The starting design is an antibody Fv, with a heavy chain (HC) and a light chain (LC), modelled against a DinI family protein.

Target: MYVELVYDKRNTEGLRNAKGIIEAELTKRIHSIFPEAEIRVKPMQANAVNSDCNKAQKEKINATIQEMFEEADMWMCEGT

Starting design: VH: QVQLKESGPGLVAPSQSLSITCTVSGFSLVIYNMNWVRQPPGKGLEWLGVIFFLGNTWYQSTLKSRLSISKDNSKSQVFLKMNSLQTVDTARYYCARTSDGGAIGYWGQGTTLTVSS VL: QIVLTQSPAIMSASLGERVTMTCTVSSSDDDTRYHWYQQKSGSSPKLWIYSTSNLASGVPARFSGSGSGTSYSLTISSMGAEDAATYYCHQDSDSSMTFGAGTKLEIK

A model of the two together, with the target as the first chain:
């Protein structure tokens, strides 16, 4: 099982280590539901969520990612 | 099923302001970029701007001083505001979502704005 | 200020004819992507080709995209009646997004 987040790097201008910060949070949240998942994060000029999961698993992954970014103020920062 | 629908005033007088609302469904605004594009009657497409999924915005350089794009993630709405309207701003206005590869893969039907006295 | 110049502005083709239209860009870098949109009269644009050569879902195999550097092309191997439309190229860069003026393709 893999979960790949492609995120638009233009959205994170001014945030150092955006890829690492996003990867750490995505890993934490996805591993709470799929502990063995391989996490892939790619900064590009696009947005995508890719996985090799069945429909029910994809719905859980998408809901988790949506909640993660709805809470971005809590984790998307360089300090603390 | 991704859906986008623009709603605006239709007809406005010169020098007034435009406000168009794009209501979306079938996806979350928190993870996708949203574009505004216009098309004057009988003419080509003109990109106006984008709001990136975390809220920062880019605008067409010649229109930047008159444009504002904002969104409300909880209402699934994106807003276009344009000041100091002139007759040359008469066009069909589209909201559109980015897809894979950075292209604009999903388009609303558009809403027509006519600027006339 | 990236300028996309589409050529020709208007063209006609007979059914079955091979069609090629071009998009020339004023400057290019490796991070810029180029896309094509089809628009029929009275309808919204549709994504047709993305990232130079990838066909969007539902696009007939007779369409292809190619190009590099400052020159990009859309080709129809055999003109169909449903292919009459206006085609726009689009660039998506680190700093801006722009459309070309379009190529109107008509049946001769």
């Amino acid at each position: 099982m893999y979960v790949e987040l492609v995120y638009d790097k233009r959205n994170t201008e001014g945030l150092r280590n955006a890829k690492g910060i996003i990867e750490a949070e995505l890993t934490k949240r996805i591993h709470s539901i799929f502990p063995e998942a391989e996490i892939r994060v790619k900064p590009m000029q696009a947005n995508a969520v890719n996985s090799d999961c069945n429909k029910a698993q994809k719905e859980k992954i998408n809901a988790t990612i949506q909640e993660m970014f709805e809470e971005a103020d809590m984790w998307m920062c360089e300090g603390t | 099923q991704v859906q986008l629908k623009e709603s605006g005033p239709g007809l406005v007088a010169p020098s007034q302001s435009l406000s168009i609302t794009c209501t979306v469904s079938g996806f979350s605004l928190v993870i996708y970029n949203m574009n505004w594009v216009r098309q004057p009657p009988g003419k080509g497409l003109e990109w106006l701007g984008v709001i990136f999924f975390l809220g920062n915005t880019w605008y067409q350089s010649t229109l930047k001083s008159r444009l504002s794009i904002s969104k409300d993630n909880s209402k699934s709405q994106v807003f276009l505001k344009m000041n100091s309207l002139q007759t040359v701003d008469t066009a069909r206005y589209y909201c559109a979502r980015t897809s894979d590869g950075g292209a604009i893969g999903y388009w609303g039907q558009g809403t027509t704005l006519t600027v006339s006295s | 200020q990236i300028v996309l110049t589409q050529s020709p502005a208007i063209m006609s083709a007979s059914l079955g004819e091979r069609v090629t239209m071009t998009c020339t860009v004023s400057s290019s870098d490796d991070d810029t992507r180029y896309h094509w949109y089809q628009q029929k009269s009275g309808s919204s644009p549709k994504l047709w080709i993305y990232s130079t050569s990838n066909l969007a879902s539902g696009v007939p195999a007779r369409f292809s995209g190619s190009g590099s550097g400052t020159s990009y092309s859309l080709t129809i191997s055999s003109m169909g009646a449903e292919d009459a439309a206006t085609y726009y190229c689009h660039q998506d860069s680190d700093s801006s997004m722009t459309f070309g003026a379009g190529t109107k393709l008509e049946i001769k």

Numbering is sequential along each chain, and residues without an HC or LC label are the target's. HC F52, HC F53 and HC L54 gather around N11, the latter two also reaching F69. HC V30 rests on the helical residues Q66, F69 and E70, while HC N33 hydrogen-bonds to D8 and N47. The light chain meets R10 and Q45.

All structures and binding effects here are computed predictions, not measurements. Each mutant is made from the template, the best design so far, and compared with it.

## HC 31 and 33

Problem: How do I to F at HC position 31 and N to D at HC position 33 rate as a modification to binding?

Solution: Beneficial, by prediction, and this mutant becomes the template. HC I31 only grazed the target, whereas the larger ring packs against L5, N47 and F69. HC D33 keeps the N47 hydrogen bond and adds one to N11, but sits near the like charge of D8. Better packing may outweigh that repulsion, though neither substitution is tested alone.

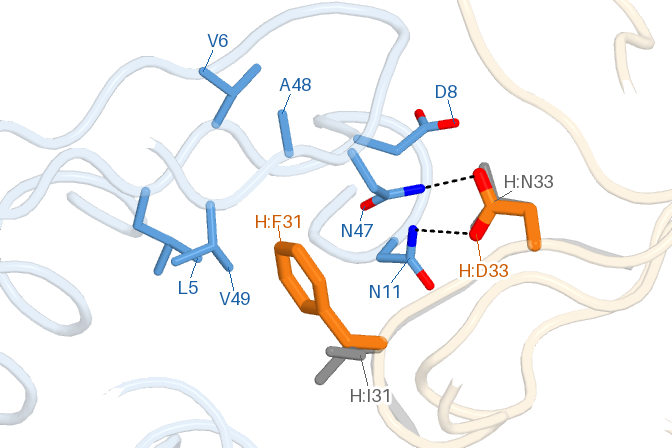
I to F at HC 31 and N to D at HC 33 (old side chains gray, new orange), near target L5, D8, N11 and N47 (blue). Here and below, any dashes link polar atoms that lie close in one sampled model; the text goes by what most predictions agree on, which may be fewer bonds.

## HC 31 and LC 92

Problem: Are F to N at HC position 31 and D to N at LC position 92 likely to harm binding?

Solution: Yes, harm is predicted, and the template stays. The mutant has no reliable pose. A small amide probably cannot replace the ring against L5 and F69, but neutralizing LC D92, which lightly touched R10, may also matter.

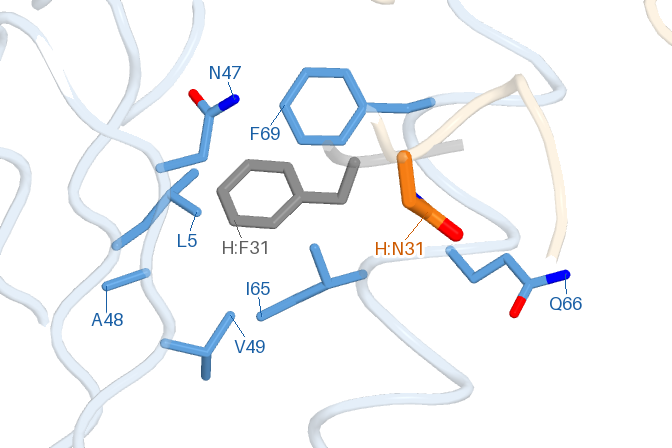
F to N at HC 31, near target L5, N47 and F69.

## HC 30 and 54

Problem: Is binding lower or higher after V to L at HC position 30 and L to G at HC position 54?

Solution: Much lower, as modelled, with no dependable placement. Glycine removes the side chain that lay against N11 and M76, while leucine may crowd the helix where HC V30 fitted. Either could be responsible.

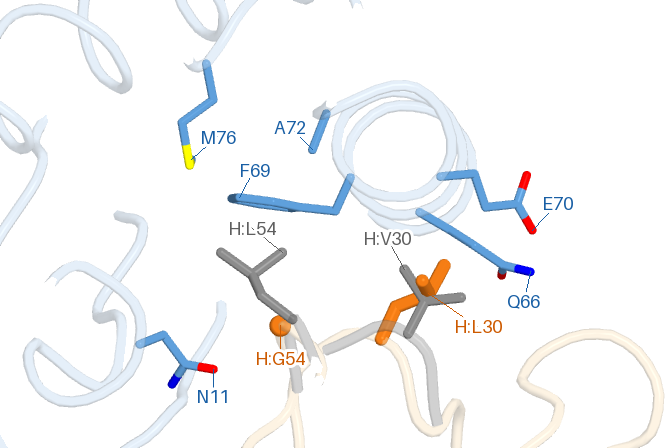
V to L at HC 30 and L to G at HC 54, overlaid on the template's pose near target N11, F69 and M76.

## HC 58

Problem: Would the mutant with W to H at HC position 58 bind more weakly than the template, or more strongly?

Solution: More strongly, by prediction, so it becomes the template. Histidine keeps tryptophan's packing against R10 and adds a hydrogen bond to E13. A smaller polar ring seems to suit this charged patch. Elsewhere, the backbone of LC D92 bonds to Q45, and HC D33 loses its bond to N11.

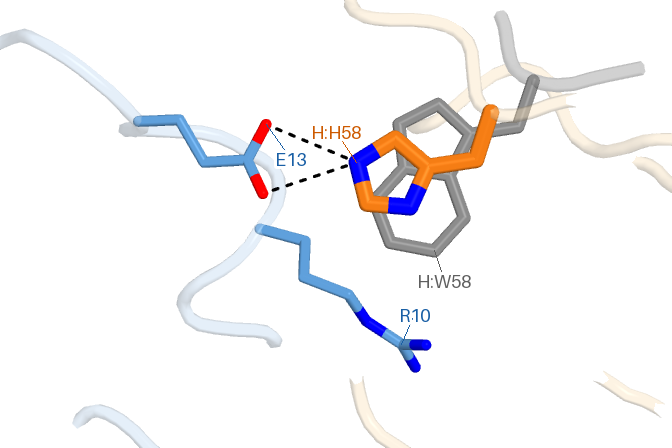
W to H at HC 58, beside target R10 and E13.

## HC 56

Problem: What does N to R at HC position 56 do to the strength of the complex?

Solution: It is predicted to weaken it, and is dropped. Arginine forms a salt bridge with E13 and bonds to its backbone, but gives up asparagine's hydrogen bonds to the backbone of R10 and N11. Those short links may be worth more than a charge pair on a flexible side chain.

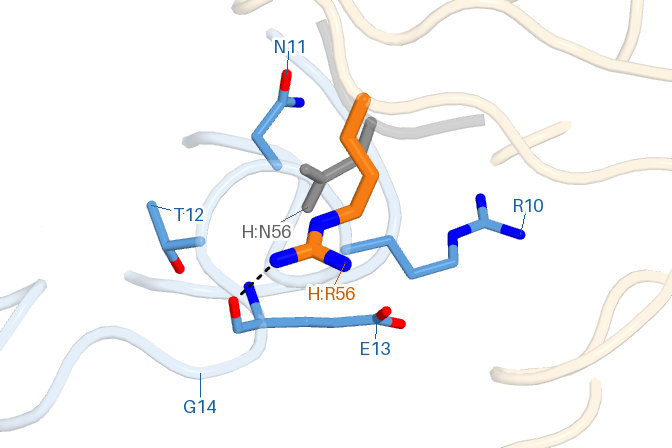
N to R at HC 56, near target R10, N11 and E13.

## HC 53 and LC 31

Problem: How do F to Q at HC position 53 and D to Q at LC position 31 rate for binding?

Solution: Very harmful, as computed, and the pose is uncertain. HC F53 packed against N11, N47 and F69, while LC D31 only brushed Q45. The lost ring is the likelier cause, though this pair cannot establish that.

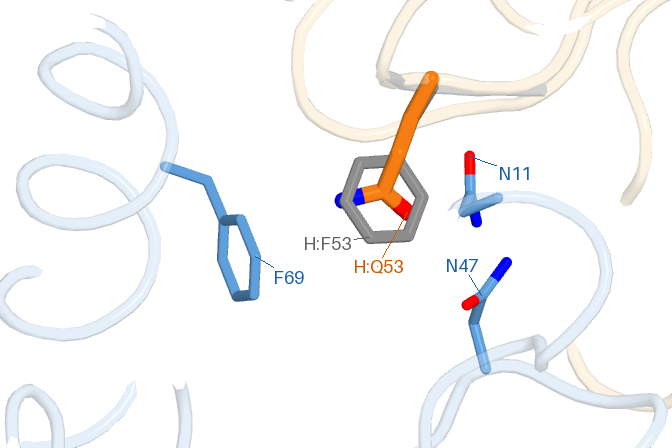
F to Q at HC 53, among target N11, N47 and F69.

## HC 52

Problem: Is F to Q at HC position 52 likely to harm binding?

Solution: Yes, severe harm is expected, and no convincing pose emerges. The ring lay across D8, R10 and N11. Even polar residues offer surfaces for packing, and flexible glutamine probably covers them less well than a flat ring.

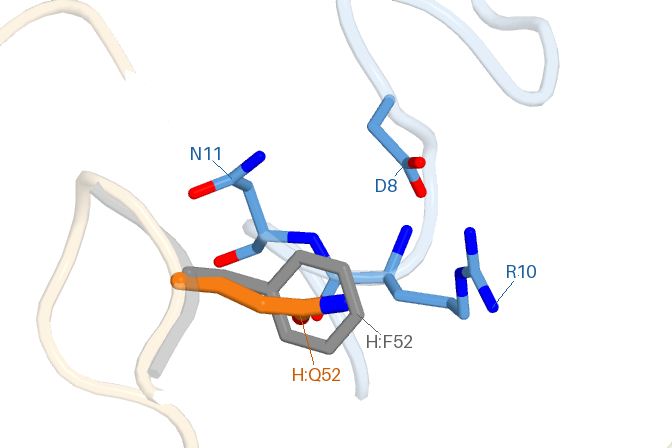
F to Q at HC 52, overlaid on the template's pose beside target D8, R10 and N11.

## HC 33

Problem: Is binding lower or higher after D to A at HC position 33?

Solution: Far lower, by prediction, with no trustworthy pose. Alanine removes the like charge beside D8, but also the hydrogen bond to N47 that both asparagine and aspartate made. That bond appears to matter more than relieving the repulsion.

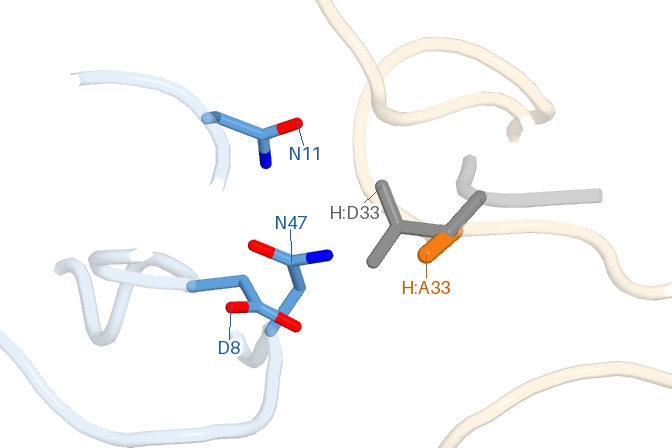
D to A at HC 33, near target D8, N11 and N47.

## HC 54

Problem: Would the mutant with L to N at HC position 54 bind more weakly than the template, or more strongly?

Solution: Much more weakly, as modelled, and its placement is unresolved. Leucine rested against N11 and M76. Asparagine is similar in size but polar, suggesting that this spot needs a hydrophobic side chain.

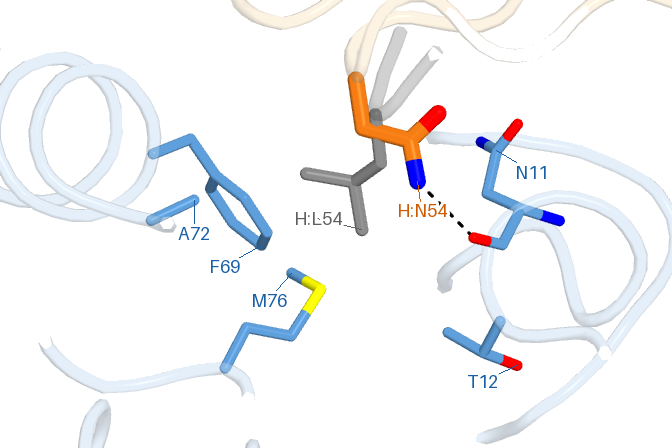
L to N at HC 54, near target N11, F69 and M76.

## HC 100 and 101

Problem: What do D to E at HC position 100 and G to T at HC position 101 do to the complex?

Solution: They are predicted to strengthen it greatly, and both enter the template. HC D100 had no lasting contact, but the longer glutamate reaches A48. HC T101, like the glycine, only skims the target, though it may stiffen the loop. Q45 also trades its bond with LC D92 for bonds with LC R33 and LC D94. The credit belongs to the pair.

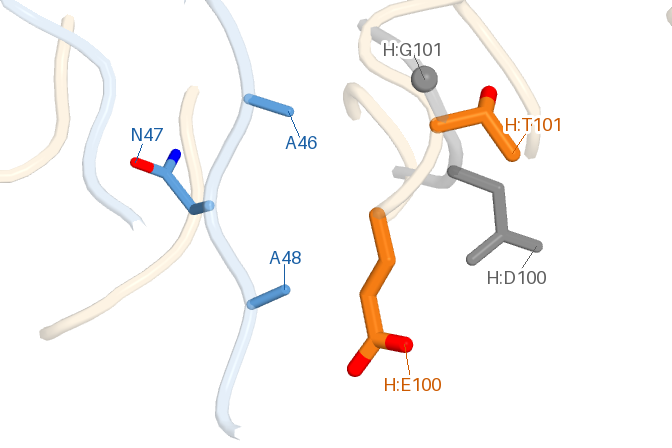
D to E at HC 100 and G to T at HC 101, beside target A46, N47 and A48.

## HC 28 and LC 33

Problem: How do S to Y at HC position 28 and R to Y at LC position 33 rate for binding?

Solution: Harmful, by prediction, so neither is kept. HC Y28 touches Q66 as serine did, while LC Y33 replaces a hydrogen bond to Q45 with packing. LC D31 gains a salt bridge with K9, so the contacts do not clearly explain the decline.

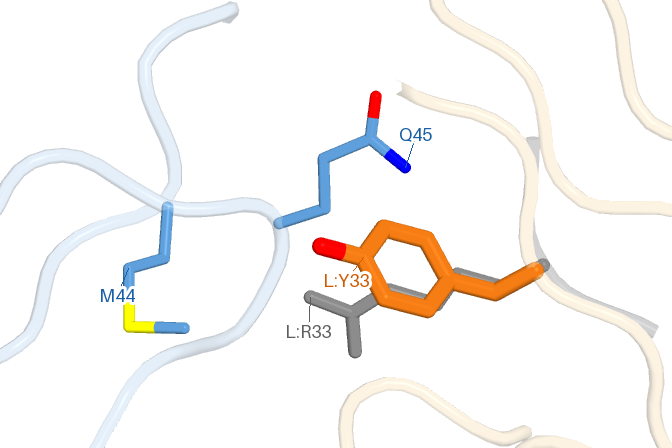
R to Y at LC 33, beside target M44 and Q45.

## HC 32 and LC 94

Problem: Are Y to N at HC position 32 and D to L at LC position 94 likely to harm binding?

Solution: No, a benefit is predicted, and both join the template. LC L94 exchanges a salt bridge with K9 and a hydrogen bond to Q45 for packing against K9, R10 and Q45, plausibly along their carbon stems. HC 32 makes no stable contact either way, but could act indirectly. HC S28 gains a bond to Q66, and LC R33 loses its bond to Q45.

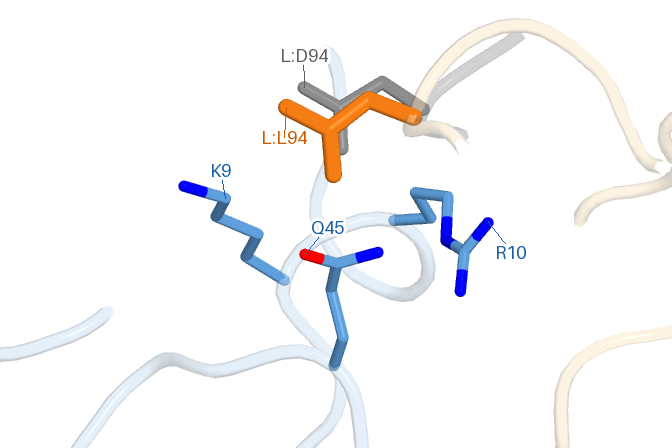
D to L at LC 94, near target K9, R10 and Q45.

## HC 53 and 100

Problem: Is binding lower or higher after F to Q at HC position 53 and E to V at HC position 100?

Solution: Far lower, as computed, with no settled pose. The mutant gives up both the ring against N11, N47 and F69 and the glutamate that reached A48. Their shares of the loss cannot be separated.

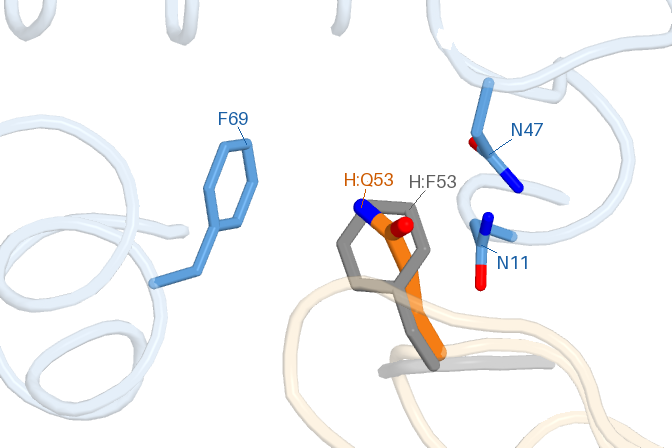
F to Q at HC 53, near target N11, N47 and F69.

## HC 54 revisited

Problem: Would the mutant with L to D at HC position 54 bind more weakly than the template, or more strongly?

Solution: Much more weakly, by prediction, and it cannot be placed reliably. A carboxylate is costly to strip of water beside M76. As with glycine and asparagine, leucine's nonpolar surface is probably what is missing.

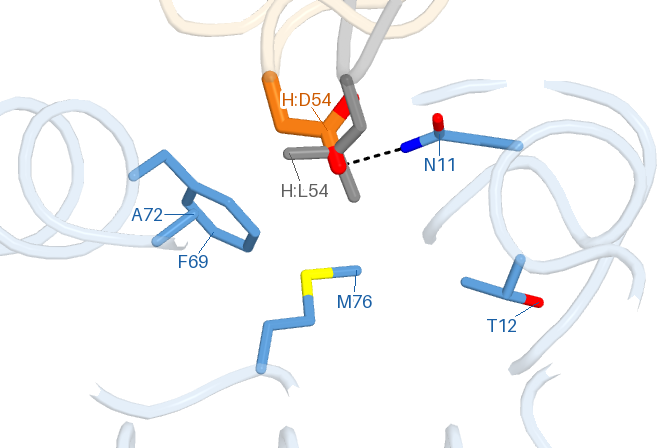
L to D at HC 54, near target N11, A72 and M76.

## HC 53

Problem: What does F to M at HC position 53 do to the strength of the complex?

Solution: It weakens the modelled complex greatly. Methionine retains the backbone hydrogen bond to N11 and the contact with F69, but no longer packs against N11 or N47. Hydrophobicity alone seems insufficient without the ring's breadth.

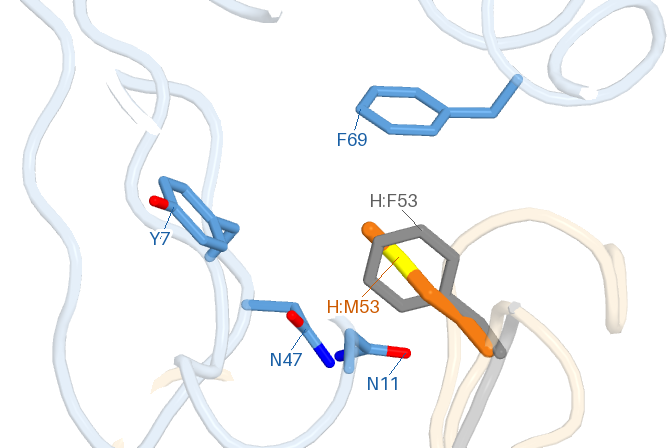
F to M at HC 53, among target Y7, N11, N47 and F69.

## HC 52 and LC 33

Problem: How do F to Q at HC position 52 and R to Y at LC position 33 rate for binding?

Solution: Very harmful, by prediction, so the template stands. HC Q52 only grazes D8 and N11 and loses R10. The binder shifts, and HC V30 leaves F69 and E70. New hydrogen bonds from LC Y33 to K9 and Q45 apparently cannot compensate.

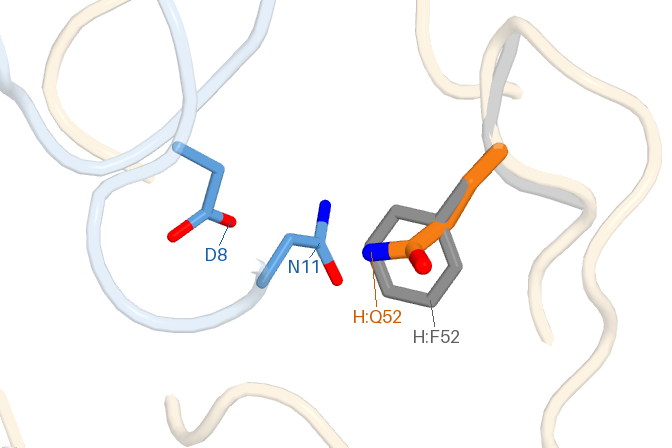
F to Q at HC 52 near target D8 and N11, with the template overlaid on the mutant's pose.

## What the target favors

The best design, predicted to bind far better than the start, carries the new residues HC F31, HC N32, HC D33, HC H58, HC E100, HC T101 and LC L94.

Final design: VH: QVQLKESGPGLVAPSQSLSITCTVSGFSLVFNDMNWVRQPPGKGLEWLGVIFFLGNTHYQSTLKSRLSISKDNSKSQVFLKMNSLQTVDTARYYCARTSETGAIGYWGQGTTLTVSS VL: QIVLTQSPAIMSASLGERVTMTCTVSSSDDDTRYHWYQQKSGSSPKLWIYSTSNLASGVPARFSGSGSGTSYSLTISSMGAEDAATYYCHQDSLSSMTFGAGTKLEIK

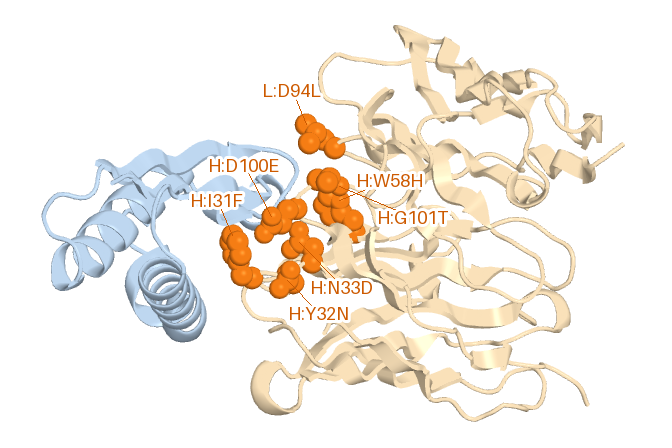
The final complex, with the target pale blue, the binder pale orange and side chains that differ from the start as orange spheres.

The predictions favor a hydrophobic core around N11: aromatic rings at HC 52 and HC 53, and leucine at HC 54 reaching M76. Beside it, HC 33 needs a side chain that can hydrogen-bond to N47, while compact polar residues at HC 56 and HC 58 suit R10 and E13. Paired substitutions give less direct support to HC V30 and HC F31 against F69, HC E100 against A48, and LC L94 across K9, R10 and Q45.

They disfavor flexible replacements for the two core rings, polar or charged residues at HC 54, alanine at HC 33, and trading the backbone contacts of HC N56 for arginine's salt bridge.